Designing a Minibinder Against a HicB Family Antitoxin

The site posed a mixed chemical problem: a binder had to cover aromatic and aliphatic groups on a set of strands and a neighbouring helix, while accommodating the carboxylates around them. The target was a type II toxin-antitoxin system HicB family antitoxin from Chloroflexota. All structures and binding outcomes here were predicted computationally, and none was measured.

Target sequence: MTKFEYPVVLEADDNETILATVPDVRGVHSFGEDEADAIDHAREALIVMFSAMMDDNEVIPAPSKVSRGGSVVSLPTLVASKLMIYNAMKEQGVTRSELARRLGGKNPTHITRLLNVLHQSRHDQIDEALAVLDQRITVDTKPKLSFVTSSKLGRAAPRAAMVQRPQPRYARSSMAATSAAASRTARKGSQADKAASAAMRRSGKGAKS

Starting binder, 79 residues: MEEEEEELIKELRKLFKAIFELKQTKDPEEREELIEVALKLIKKIEKNVKKLNFDKFFKIIVYYQLSKLIAEFIDAISN

The two are predicted to dock like this:
């Protein structure tokens, strides 16, 4: 049974940033402001790597067993589905041209999109491809339990007696679980990225100061 | 060879930190200093990834990371 959950190693640096690496897939790394952020970015990097490997017809590395309590990165459902199609093709020796033929003579662009993990394919197209490869998907789910909580056990339990602060500065906001989206809203404001684009175009060379 | 990869990842991490600090900083002189640091790191990373004989897939990830960081840098300058 194929699972697309990869172990991830998290390393803190002077408590300011987190480095995430995926040992099963050489070179996959990313950075985050906290553990959850680093894992999200590692997931993105892993998807980019798999896209490149699929374009080169490489074998996708299988995930190692995860140590109890270890951190993992899971692939989005659509990405996992496309990897299942790709893996079935490699196991059966089915080429892209042969897959196109089995699907009723689809053009090459259709197959390219289907095997592009960055493309939003319809679910019925995924089901059709798996069917002509004699594959049947079963779906299971796991509780997502606070991932940050399991990796932060040492920090999670200050004594109950600490009810009367003092108020330390900012450290409290990195509890990702409460509002990772909220803690990234400041970056969300930059999504109205208007002046930055214009400024860069106008002062491309001069901006190096 | 793995040491060179680790060094390039450290440079990318420094760039990430500089951009993160830039988003938090409002003082114009401090912002200008962080912009100079970020630009220097971008140039250094581009030079090193082209010059050194890295694995094809490692280069792809470095270029991906650098591209994302440059986009974030551009956004951060708008503040």

The binder's first helix lay across the strands around target Phe31, while its third helix covered target Val48, Met49 and Ala52. Each trial altered the parent sequence, meaning the best design up to that point.

Trial 1. Introducing valine in place of Leu39 and glutamine in place of Ser78 gave no real shift in predicted binding. Position 39, in the second helix, had no lasting target contact with either side chain, and Gln78, at the end of the third, only grazed target Gln191. Neither change was kept.

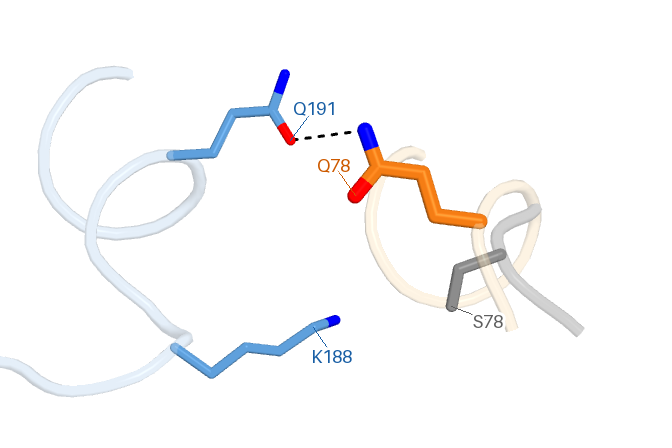
Glutamine in place of Ser78 near target Lys188 and Gln191, with the old binder laid onto the new pose; old side chains are gray, new ones orange and target residues blue. Throughout, dashed lines are the polar contacts of just the one model drawn; the text counts only contacts that most of the models share.

Trial 2. Lysine in place of Arg13, with glutamine in place of Leu39, was a predicted regression from the parent. Arg13, in the first helix, had hydrogen-bonded to target Thr17 and the backbone of Glu11 and Thr17. Lysine formed a salt bridge with target Asp13 but lost those bonds and the packing on Leu19, and the binder sat differently. Gln39 made no steady contact, so positive charge alone seemed a poor substitute for arginine's broad guanidinium group.

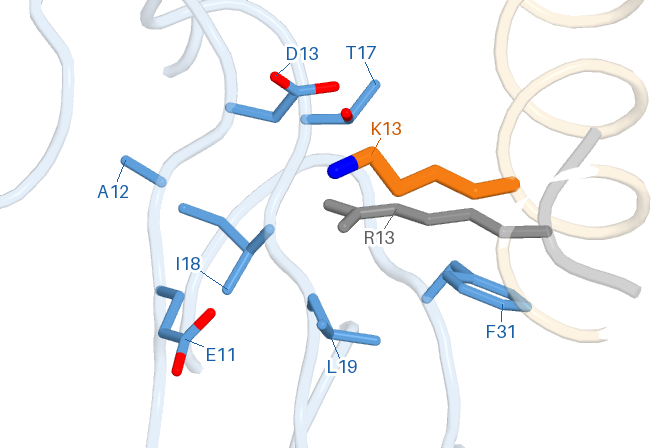
Lysine in place of Arg13, with target Glu11, Asp13, Thr17, Leu19 and Phe31.

Trial 3. Judged against the parent, alanine in place of Phe16 and methionine in place of Lys56 greatly diminished predicted binding. The first-helix ring had covered target Thr17, Phe31 and Gly32, whereas alanine reached only Phe31. In the third helix, uncharged methionine gave up the salt bridge to target Asp56. Either loss could have been responsible.

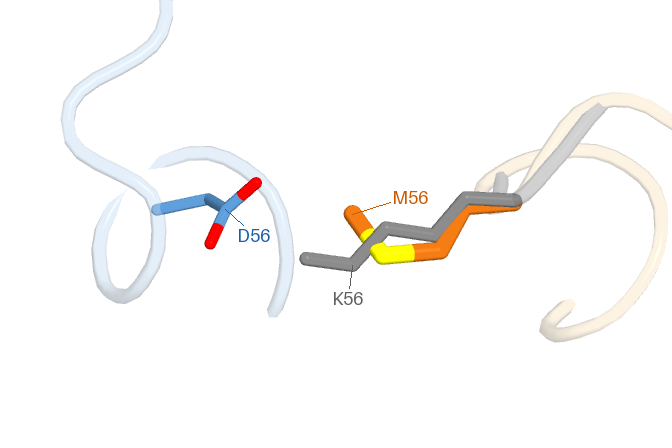
Methionine in place of Lys56 beside target Asp56, with the old binder laid onto the new pose.

Trial 4. With asparagine in place of Arg13, tyrosine in place of Phe16 and serine in place of Ile77, predicted binding declined. Tyrosine preserved the ring's packing and added a hydrogen bond to the target's Glu33 backbone, while Ser77 met target Ala199. The short Asn13 bonded to target Asp13 but no longer reached Glu11, Thr17 or Leu19, which was the likeliest cost.

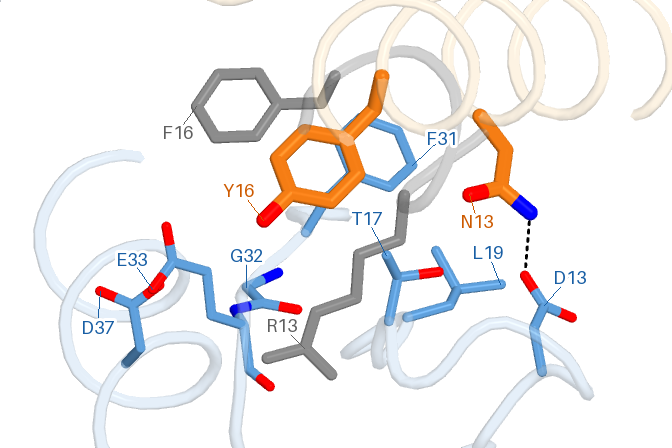
Asparagine in place of Arg13 and tyrosine in place of Phe16, with target Asp13, Thr17, Phe31 and Glu33.

Trial 5. Tryptophan in place of Arg13, with aspartate in place of Lys50, was a predicted improvement on the parent. The indole spread over target Glu11, Ala12, Asp13, Ile18, Leu19 and Phe31 and retained a hydrogen bond to Thr17. A broad, flat side chain with one donor plausibly suited this strand surface. Position 50 had no steady contact before or after, although its second helix now met the target's C-terminal region, where binder Lys43 paired with Asp193. Both changes entered the parent sequence.

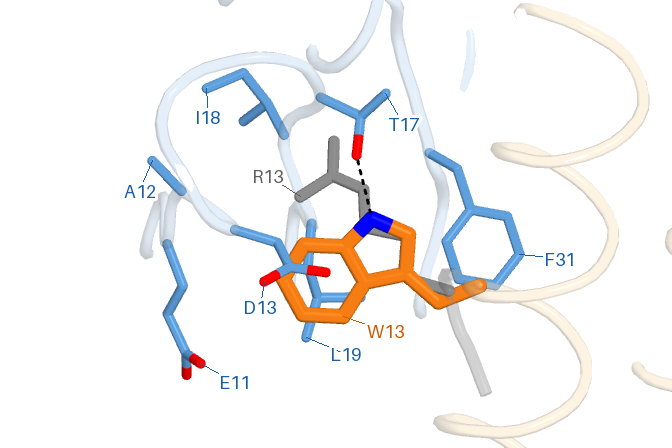
Tryptophan in place of Arg13, with target Glu11, Ala12, Asp13, Thr17, Ile18, Leu19 and Phe31.

Trial 6. Against this new parent, asparagine in place of Lys43, histidine in place of Lys56 and threonine in place of Tyr64 diminished predicted binding. The salt bridge to target Asp193 vanished, and the one to target Asp56 became a hydrogen bond. Tyr64, in the third helix, had bonded to target Glu44 and rested on Ala45 and Val48; the smaller threonine kept only Val48. The cost could not be assigned to one change.

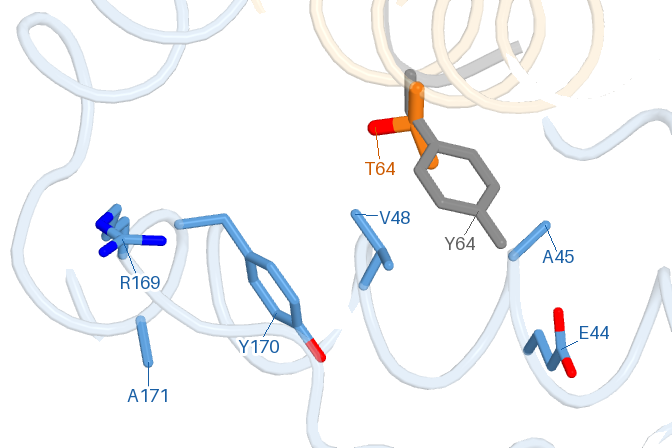
Threonine in place of Tyr64, with target Glu44, Ala45 and Val48.

Trial 7. Introducing histidine in place of Lys43, glutamate in place of Tyr64 and threonine in place of Lys68 brought a decline in predicted binding. His43 held target Asp193 by a hydrogen bond, and Glu64 found a salt bridge with target Arg169. However, both Tyr64 and Lys68 had engaged target Glu44, and neither replacement did. Leaving that carboxylate without its partners probably outweighed the new ion pair.

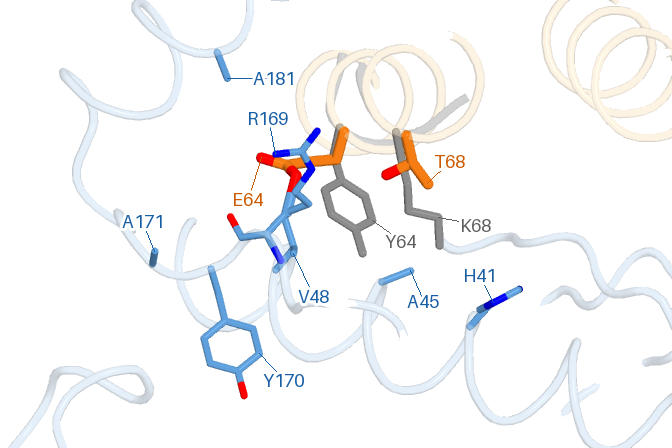
Glutamate in place of Tyr64 and threonine in place of Lys68, with target His41, Ala45, Val48 and Arg169.

Trial 8. Asparagine in place of both Leu66 and Ser67 was a large predicted regression. These third-helix residues had made only modest contact, near target Thr185 and Lys188, and the variant could not be placed reliably on the target. The old contacts did not explain so large an effect. Asparagine is a poor helix former, so an adjacent pair may have unsettled the helix.

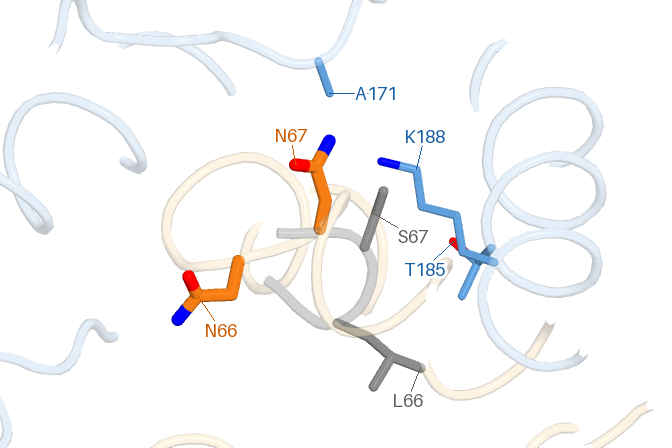
Asparagine in place of Leu66 and Ser67, laid onto the earlier design's pose near target Ala171, Thr185 and Lys188.

Trial 9. Relative to the parent, serine in place of Phe16 and isoleucine in place of Tyr63 sharply reduced predicted binding. Serine touched only target Phe31, abandoning Thr17, Gly32 and Glu33. Ile63 lost the tyrosine's packing on target Ala181, Ala182 and Thr185. The resemblance to trial 3 suggested that position 16 needed a large side chain, although neither trial isolated it.

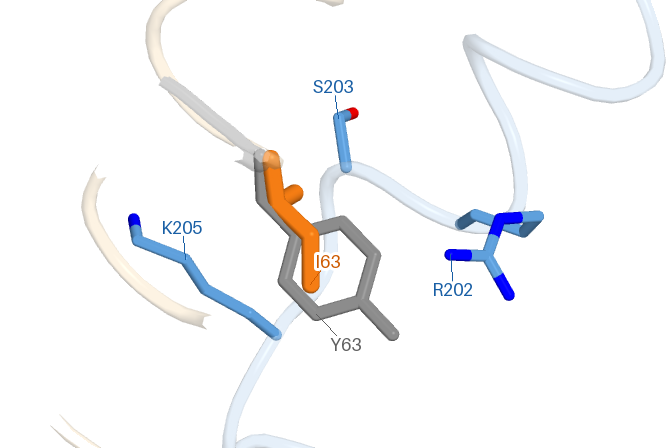
Isoleucine in place of Tyr63, with target Arg202, Ser203 and Lys205 and the old binder laid onto the new pose.

Trial 10. With methionine in place of Leu12 and glutamine in place of Ala71, predicted binding stayed about level. Methionine, similarly nonpolar, took over leucine's packing on target Phe31, and position 71 lost only a glancing contact with target Lys188. Binder Lys43 also parted from target Asp193, suggesting that this bridge was dispensable. The parent was retained.

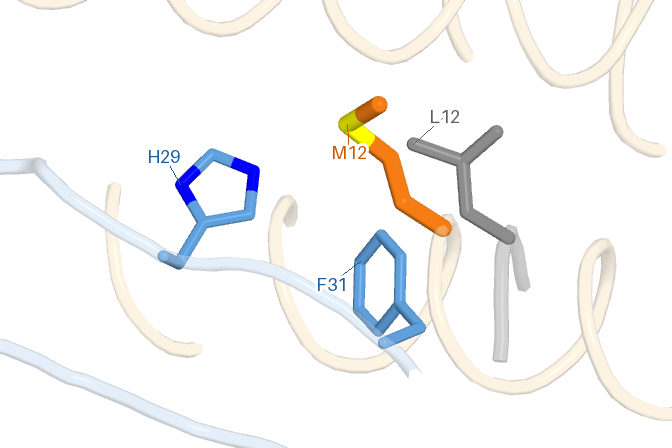
Methionine in place of Leu12, with target His29 and Phe31.

Trial 11. Glutamate in place of Lys17, isoleucine in place of Leu39 and glutamine in place of Lys56 made a predicted step backward. Lys17, in the first helix, had rested on target Thr17. Glutamate gained hydrogen bonds to target Asn15 and Thr17 but brought negative charge close to Asp13. Ile39 kept target Ala192 while losing Asp193 and Ala196, and Gln56 reduced the salt bridge with target Asp56 to a hydrogen bond. Less favorable electrostatics was a reasonable explanation.

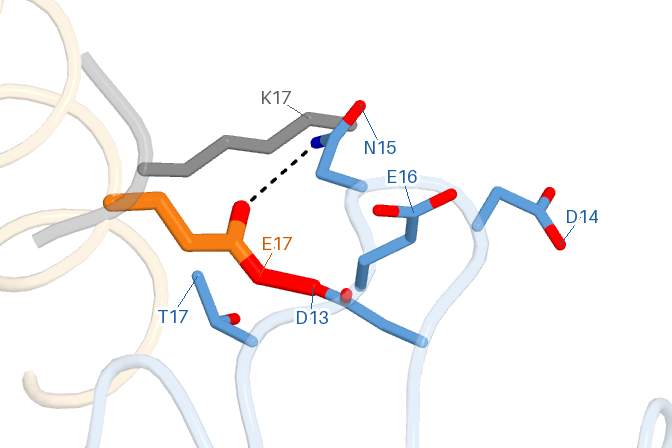
Glutamate in place of Lys17, with target Asp13, Asp14, Asn15, Glu16 and Thr17.

Trial 12. Judged against the parent, glutamine in place of Leu12, serine in place of Lys17 and histidine in place of Tyr64 improved predicted binding. Gln12 still packed on target Phe31 and added a hydrogen bond to His29. Ser17 bonded to target Asp13 and Asn15, its neutral hydroxyl avoiding the like charges of trial 11. His64 kept target Val48 but lost Glu44 and Ala45, so the tyrosine's hydrogen bond was evidently not essential. The gain may have come from the first helix, but the changes were tested together, and all three entered the parent sequence.

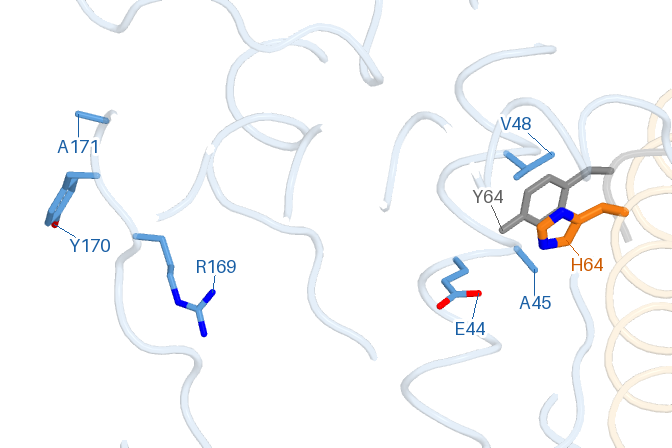
Histidine in place of Tyr64, with target Glu44, Ala45 and Val48.

Trial 13. Introducing glutamine in place of Glu5, arginine in place of Glu46 and alanine in place of Ile70 produced a steep decline in predicted binding. No dependable arrangement of the complex emerged. Only Glu5 had held a steady target contact, a salt bridge with Arg26 that neutral glutamine could not reproduce. The other changes might have disturbed the binder's own fold, but the contacts could not settle this.

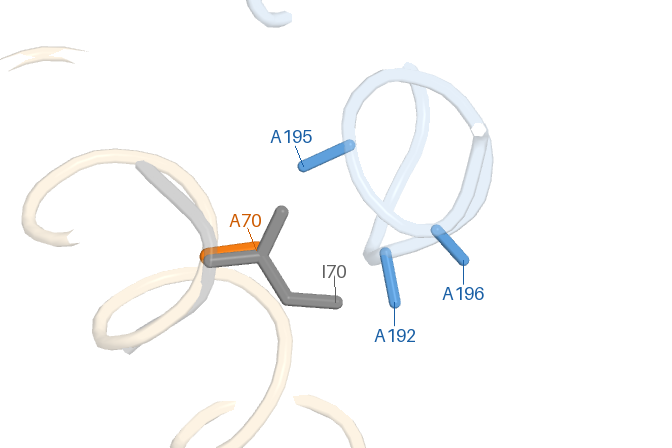
Alanine in place of Ile70, laid onto the earlier design's pose near target Ala192, Ala195 and Ala196.

Trial 14. Arginine in place of Lys56, serine in place of Ile61 and isoleucine in place of Gln65 amounted to a predicted regression. Arginine preserved the salt bridge to target Asp56. Ser61 bonded to target His29 and the Gly27 backbone but gave up isoleucine's packing on Val48 and Met49. Ile65 packed on target His29 and Phe31 but could not replace glutamine's hydrogen bonds to Ser30 and the His29 backbone. Polarity at these two third-helix positions had apparently been turned the wrong way round.

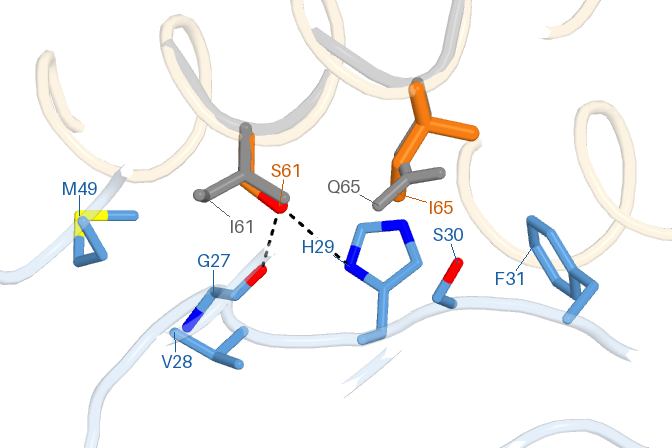
Serine in place of Ile61 and isoleucine in place of Gln65, with target Gly27, His29, Ser30, Phe31 and Met49 and the old binder laid onto the new pose.

Trial 15. Compared with the parent, arginine in place of Trp13 and glycine in place of Ser67 weakened predicted binding. Arginine recovered its backbone hydrogen bonds and paired with target Asp13, but lost the indole's packing on Glu11, Ala12 and Ile18. This agreed with trial 5, although glycine, barely in contact with the target, could also have loosened the third helix.

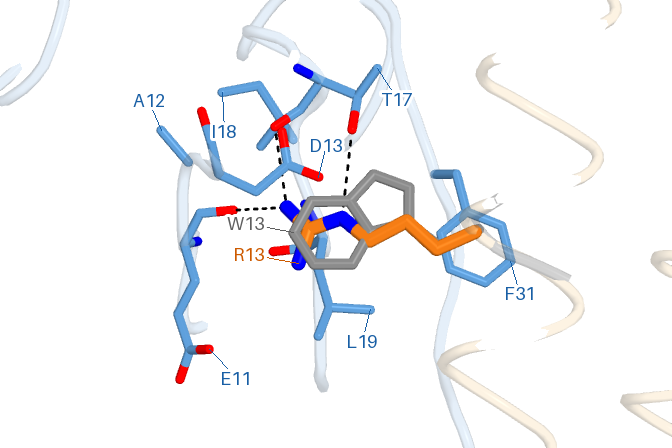
Arginine in place of Trp13, with target Glu11, Ala12, Asp13, Thr17, Ile18, Leu19 and Phe31.

The best design was that of trial 12, carrying Gln12, Trp13, Ser17, Asp50 and His64. It was predicted to bind far better than the start, with a confidently modelled interface.

Final sequence: MEEEEEELIKEQWKLFSAIFELKQTKDPEEREELIEVALKLIKKIEKNVDKLNFDKFFKIIVYHQLSKLIAEFIDAISN

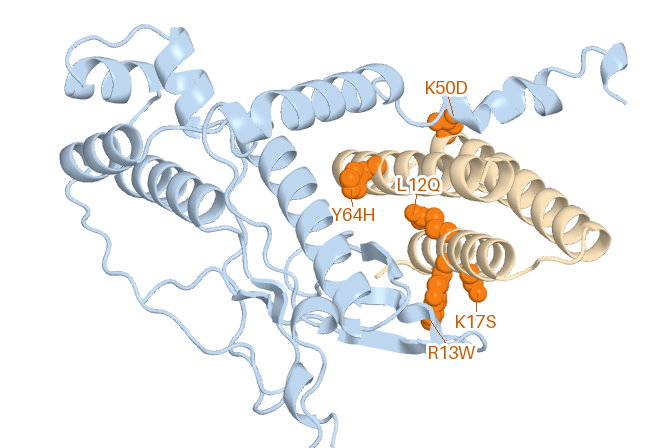
The final complex, target pale blue and binder pale orange, with side chains that differ from the start as orange spheres.

Although no change was tested alone, the predictions favored aromatic side chains at binder positions 13 and 16, covering the strands around target Phe31. Beside them, they favored neutral hydrogen-bonding residues: Gln12 toward target His29, Ser17 toward Asp13 and Asn15, and Gln65 toward Ser30. On the target's helix, the best design placed nonpolar Ile61 and the unvaried Phe57 against Met49 and its neighbours, with His64 on Val48. It also kept complementary charges, pairing binder Glu5, Lys56 and Lys68 with target Arg26, Asp56 and Glu44 respectively. The predictions argued against small residues at binder position 16, a carboxylate at 17, exchanging the polarities of 61 and 65, and poor helix formers at 66 and 67. Contacts with the target's C-terminal region came and went, and appeared a weak basis for design.